# Designing a minibinder against DOPA 4,5-dioxygenase

This site on bacterial DOPA 4,5-dioxygenase poses a mixed chemical problem. Histidines and acidic residues lie beside nonpolar patches and loop backbone, so a binder must cover greasy surface while supplying partners for the polar groups it takes out of water. All structures and binding effects here are computed estimates that only experiments could confirm.

Target sequence: MAIPSDFHVHLYFDPQEVDLARTVAAEVAEQFGASVGHFHTVPVGPHPRGSVQLTVAPNRFGEAACWLPLNRRGLTVFAHPSTGNDRSDHTQHVIWFGPSEPLATAMFD

Starting binder: QPNYDEKLSIKDQMLAFIDQVKGDIDSPEEEAKDLADALFKVLDKKGIEVDKKAYLEKFIAAYKKSPEAFAELMEKFLKKRGLTFKDFQKGFA

The predicted pose of the binder on its target:
Amino acid sequence: MAIPSDFHVHLYFDPQEVDLARTVAAEVAEQFGASVGHFHTVPVGPHPRGSVQLTVAPNRFGEAACWLPLNRRGLTVFAHPSTGNDRSDHTQHVIWFGPSEPLATAMFD
Amino acid sequence: QPNYDEKLSIKDQMLAFIDQVKGDIDSPEEEAKDLADALFKVLDKKGIEVDKKAYLEKFIAAYKKSPEAFAELMEKFLKKRGLTFKDFQKGFA
């Protein structure tokens, strides 16, 4: 049975939206027990814009996913499981709240 | 995120990365912690155990000295374990 170790929930934001992103991140942490990573206002890793990673336990991700569509405050959100295979997690096992954006996945080749 | 030139040394790739992300940063300690946390995520995925507390302290001290000192330490760390800058970048995935 394939159960991921956790889910990553990446909030994407423009520089003027950093405070909004902090608010959404804090709400996901408080309500669903997410841990909040470092805020980056420029692209890092595969991410196309400023981002912050939230890490959510598998048994809390369903609740977070129910909350995000109405409460993400317009921020684009990229979610994926952690399965041990980074390439498939960022290319196949993808969940977008809002319009999808191109990821820089060459690092997983 | 753009591909870094793999023909450059790990140190030079790290310096280019640090220059790119400088504007995010509240303090040298927080900068170093961000980069070290990315590294530790990569190590965890590969099953490589290190004294994270001791290395975090070393990375912070190196970064407070200079970004070049940090990049040298990171290069030595990665090379010793057969890791590349591309491996390090996965810590932000």

Substitutions always refer to the binder. Each trial modifies the running best, initially the starting design.

## The C-terminal tip and helix 2

Trial 1 makes A54S+L78F+Q89M+A93Y. The terminal A93 rests against target P46 and F108, Q89 grazes target G45 and M107, and the others lack steady contacts. Predicted affinity falls sharply. Y93 reaches more of the target, but binder K86 loses its hold on target A106 and M107, suggesting that a bulky tip displaces helix 5.

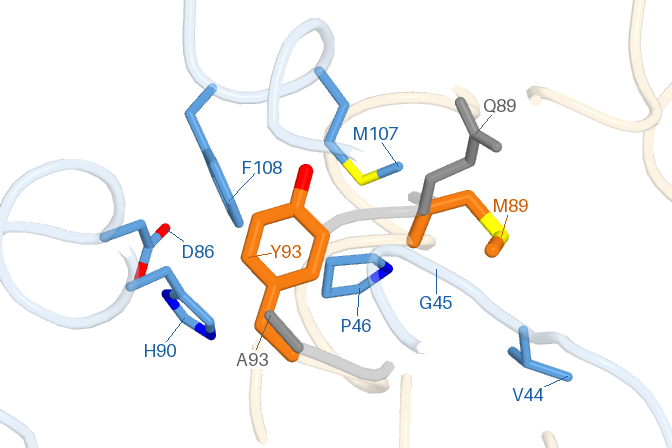
A93Y and Q89M near target P46, M107 and F108, with old side chains gray, new ones orange and target residues blue. In every panel, a dashed line is a polar contact in that particular model; the discussion ignores those that don't recur across predictions.

Trial 2 tests D34T+K41Y+K86Y. D34 hydrogen-bonds to target H40, K41 brushes target Q53, and K86 bonds to the backbone of target A106. The result is a much poorer predicted binder. Both tyrosines form hydrogen bonds, but T34 loses target H40 and binder D37 loses target H38. Carboxylates may suit these histidines especially well.

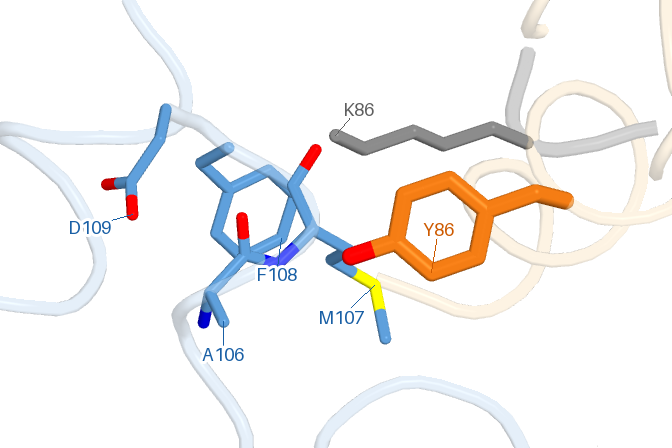
K86Y beside target A106 and M107.

## Helices 1 and 5 along the target loop

Trial 3 combines Q20H+D34E+Q89R+F92M. Q20 bonds to the backbone of target P43, D34 to target H40, and Q89 skims target M107. F92 lies against target H40 and V44. This design comes out behind in the prediction. H20 and E34 keep those bonds and R89 leans on target M107, but M92 makes only glancing contact, so lost aromatic packing is a plausible cause.

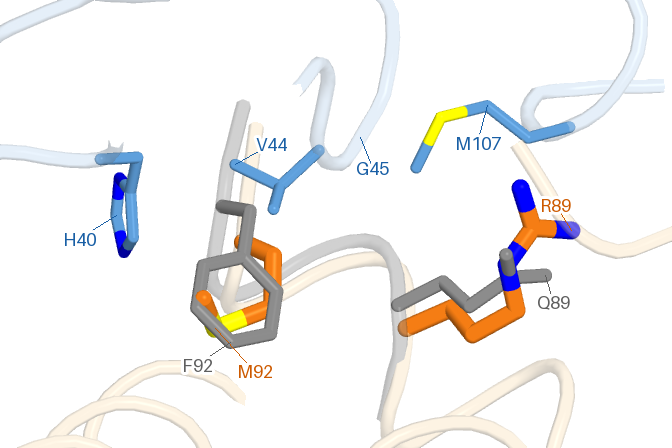
F92M and Q89R with target H40, V44 and M107.

Trial 4 introduces Q1V+D24Y+K33T. Q1 touches target P43, D24 hydrogen-bonds to target T41, and K33 grazes target H38. Predicted affinity is about unchanged. V1 loses contact, while Y24 still packs against target H40 and T41 without hydrogen bonding. Perhaps the ring's surface compensates.

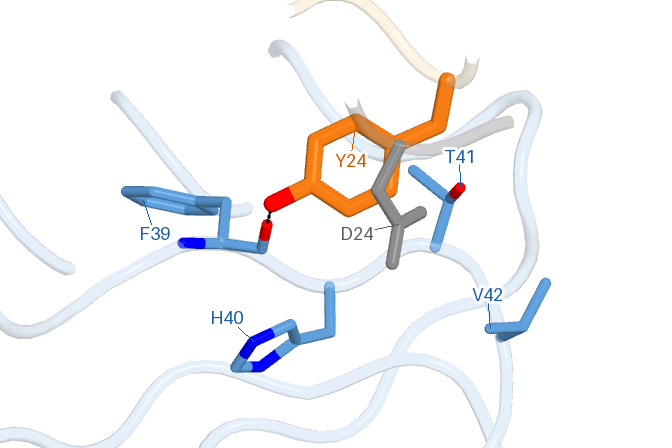
D24Y beside target H40 and T41.

Trial 5 makes D24Q+K45Y+F92N+A93G. Besides D24 at target T41, this alters K45, which forms a salt bridge with target D86, and the terminal pair covering target V44, P46 and F108. The set is computed to be strongly unfavorable. No reliable bound arrangement emerges, possibly because the tip has lost so much nonpolar surface.

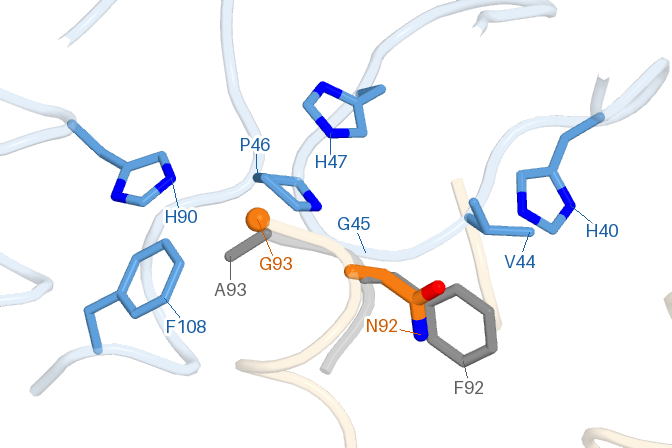
A93G and F92N with target H40, V44, P46 and F108.

Trial 6 tests N3K+D12E+F17L+G91A. Only F17 has a steady contact, with target V44. Predicted affinity drops steeply. L17 scarcely reaches that valine, and binder D34 switches from target H40 to H38, which binder D37 releases. The contacts do not reveal which substitution is responsible.

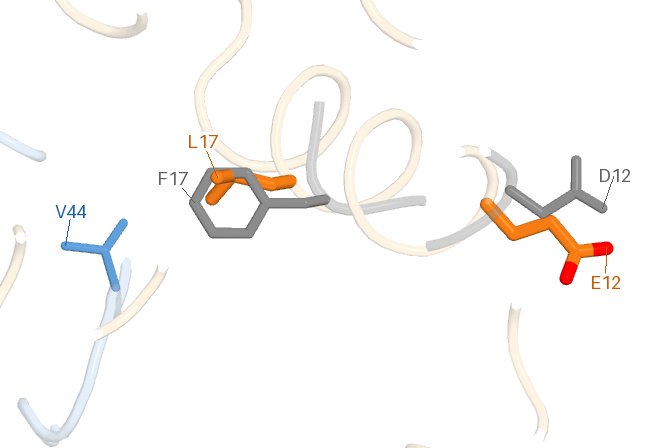
F17L and D12E with target V44.

Trial 7 brings D24E+D37G+F92R. The aspartates bond to target T41 and H38 respectively, and F92 covers target H40 and V44. These changes are expected to hurt greatly, and the binder cannot be placed with confidence. Arginine probably fits the nonpolar patch poorly, while glycine removes a carboxylate and may loosen helix 2.

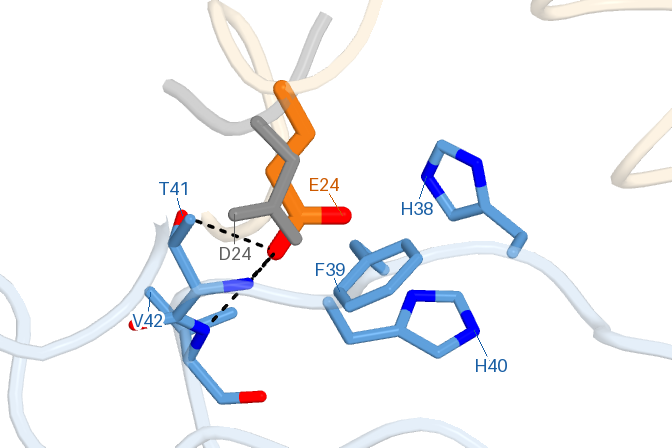
D24E near target H38, H40 and T41.

## The end of helix 5

Trial 8 makes E6Y+Q89M+K90R. E6 has no steady contact, Q89 brushes target G45 and M107, and K90 lies on target M107 and F108. The design comes out ahead in the prediction and becomes the running best. R90 forms a salt bridge with target D86 and hydrogen-bonds to the backbone of target F108. Y6 and M89 gain no contacts, so arginine's broad, charged guanidinium group is the likeliest contributor, though it is not tested alone.

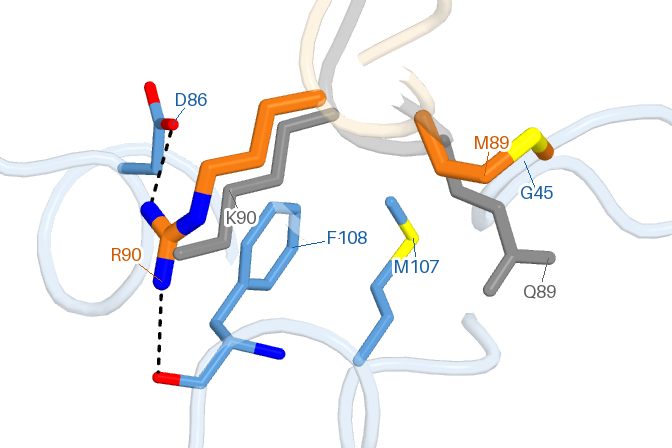
K90R and Q89M with target D86, M107 and F108.

Trial 9 tries R90L+F92W+A93D, replacing that arginine and the terminal pair on target V44, P46 and F108. Predicted affinity falls a long way, with no dependable model of the complex. Leucine cannot keep the salt bridge, and the larger terminal residues may crowd the site.

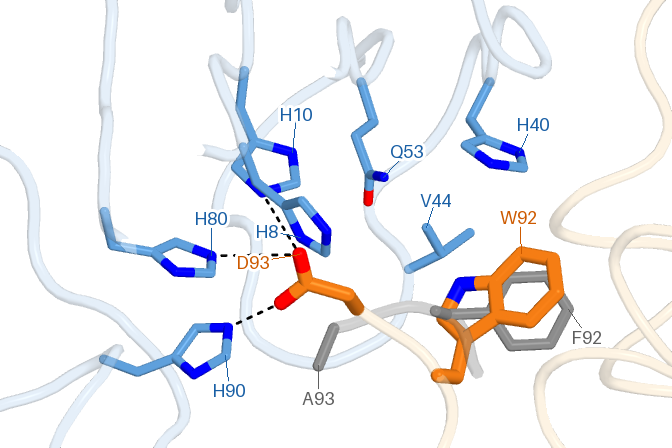
A93D and F92W among target H10, H40, V44 and H90.

## Helices 1 and 2 at target H38 and H40

Trial 10 combines F17L+D26A+D34Y+A54S. F17 touches target V44 and D34 engages target H38 and H40, while the others have no steady partners. The combination is computed to be very unfavorable. L17 packs more loosely, yet Y34 retains the histidine contacts. Lost negative charge might matter, but the contacts offer no clear explanation.

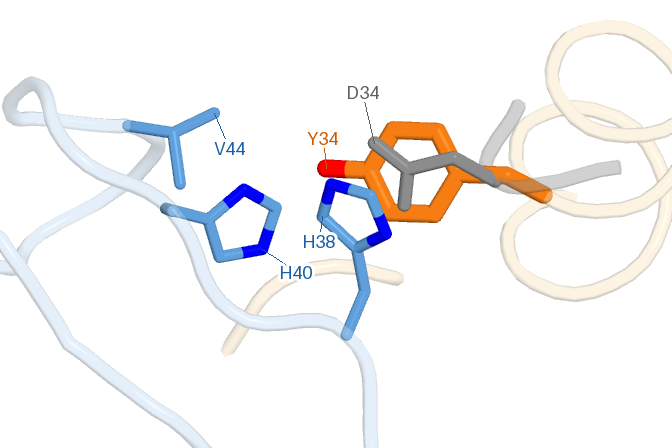
D34Y beside target H38 and H40.

Trial 11 introduces V21I+I25F+A32V+K33E. V21 lightly touches target V42 and V44, and the rest lack steady contacts in the running best. Predicted affinity rises, and all four substitutions are carried forward. I21 keeps its light contacts, F25 grazes target H40, and E33 grazes target H38. A snugger rim or steadier helices could contribute, but such faint contacts leave the cause open.

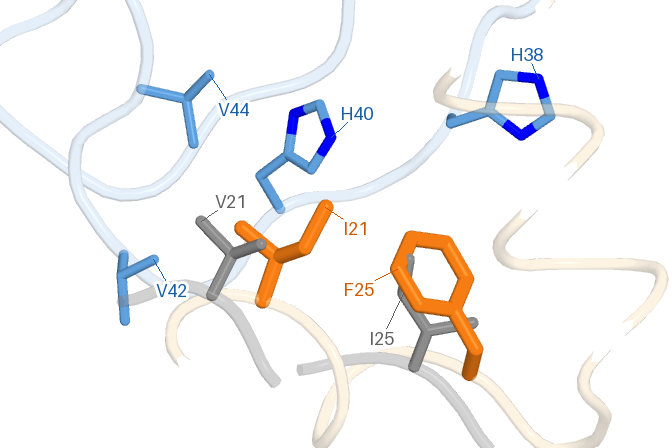
V21I and I25F near target H38, H40, V42 and V44.

Trial 12 makes Q20M+I21V+D34T+M89K. Q20 bonds to the backbone of target P43 and D34 to target H40, while I21 and M89 skim target V44. This is a far poorer predicted binder. Both bonds disappear, as does that between binder D37 and target H38. Stripping partners from the loop's polar groups is a likely cost.

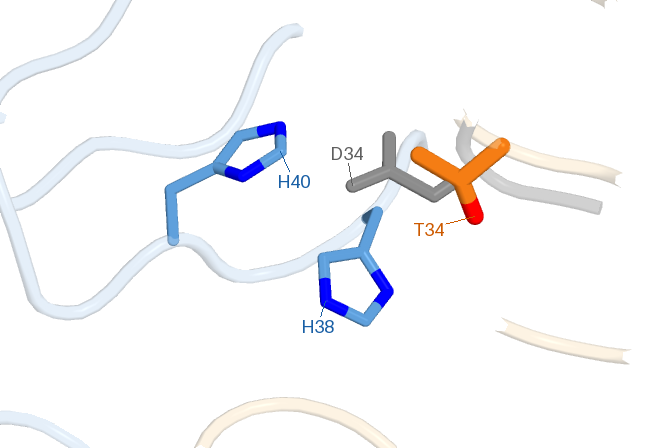
D34T with target H38 and H40.

## Around target V44 and D86

Trial 13 tests F25N+K86V+F92H. F25 brushes target H40, K86 rests on target M107, and F92 spans target H40 and V44. The design comes out far behind in the prediction. H92 keeps target V44, but neither it nor N25 holds target H40, and V86 makes only light contact. Reduced nonpolar coverage may explain the loss.

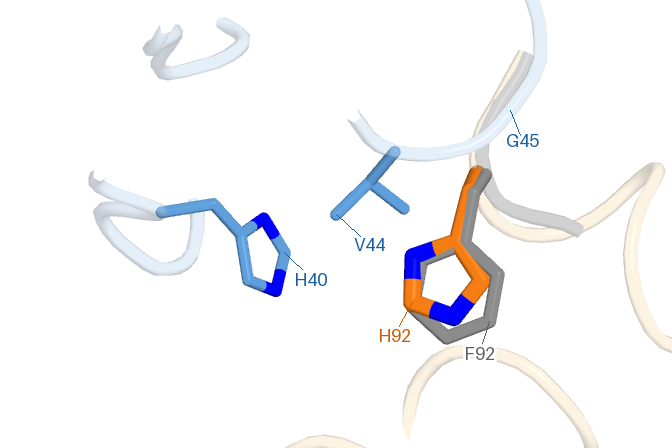
F92H near target H40, V44 and G45.

Trial 14 brings A16E+K45D+K80E. Only K45 has a steady partner, through its salt bridge to target D86. Predicted affinity stays about level. D45 now puts like charges close together, so this pairing seems to matter little, perhaps because binder R90 also serves that aspartate.

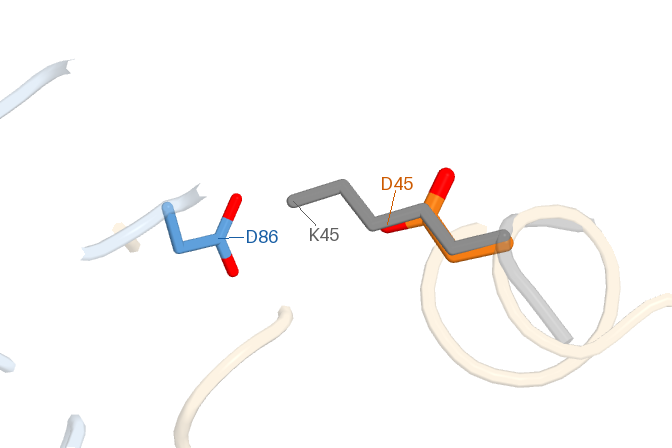
K45D beside target D86.

Trial 15 combines F25L+M89T+R90V+F92M. F25 and M89 touch the target lightly, R90 pairs with target D86, and F92 covers target H40 and V44. The set is expected to hurt badly. No trustworthy bound structure results, plausibly because the salt bridge and aromatic packing go together.

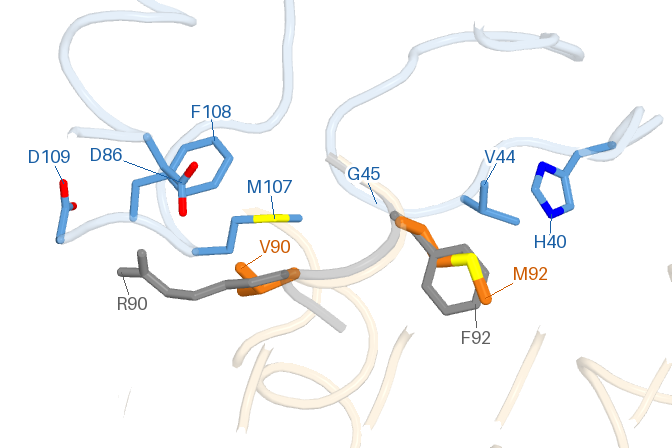
F92M and R90V with target H40, V44, D86 and F108.

Trial 16 makes L8K+F17L+D19E. Of these, only F17 steadily meets the target, at V44. The computed effect is roughly neutral. L17 again makes only slight contact, which suggests that F17L alone does not account for trials 6 and 10.

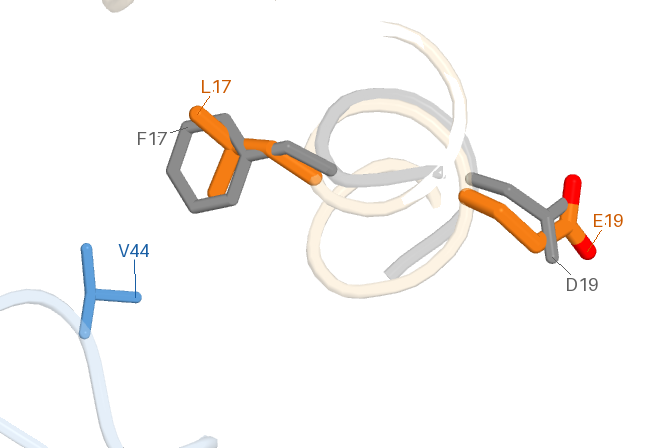
F17L and D19E with target V44.

Trial 17 tests E33Y+D34Q+F92H. E33 grazes target H38, while D34 and F92 both engage target H40. Predicted affinity falls heavily. Neither Q34 nor H92 holds that histidine, and binder D37 loses target H38, pointing again to this histidine pair as an anchor.

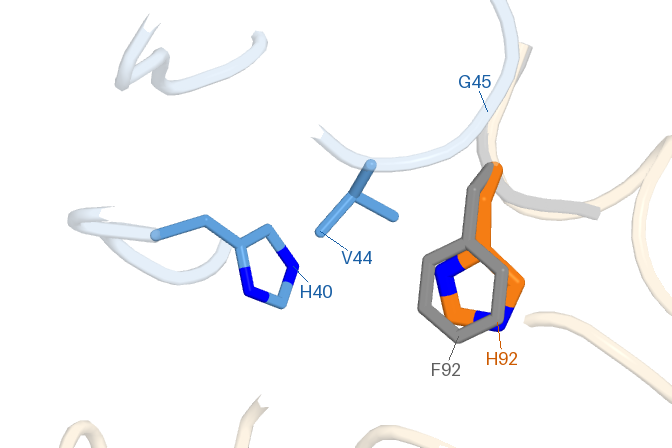
F92H beside target H40 and V44.

## The whole interface

The overall best is the design from trial 11, carrying E6Y+V21I+I25F+A32V+K33E+Q89M+K90R. It is a far better predicted binder than the start, with a confidently modelled interface.

Final binder: QPNYDYKLSIKDQMLAFIDQIKGDFDSPEEEVEDLADALFKVLDKKGIEVDKKAYLEKFIAAYKKSPEAFAELMEKFLKKRGLTFKDFMRGFA

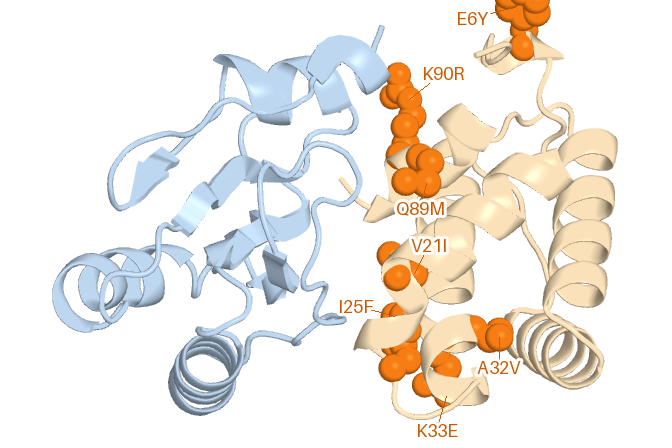
The final complex, with the target pale blue, the binder pale orange and side chains that differ from the start as orange spheres.

Because substitutions always come in groups, preferences at single positions remain inferences. At the binder's C-terminus, the predictions favor arginine at 90 for target D86 and F108, and phenylalanine at 92 against target H40 and V44. They also favor a small alanine at 93, whose backbone bonds to target H10 and H90. On helix 2, they favor aspartates at 34 and 37, facing target H40 and H38.

Binder F17, Q20 and D24 line the target loop from H40 to V44, although positions 17 and 24 appear to tolerate some change, as does 45. The changes to avoid are replacements of binder D34, F92 or A93, and aliphatic residues at 90: every design containing one comes out behind in the prediction.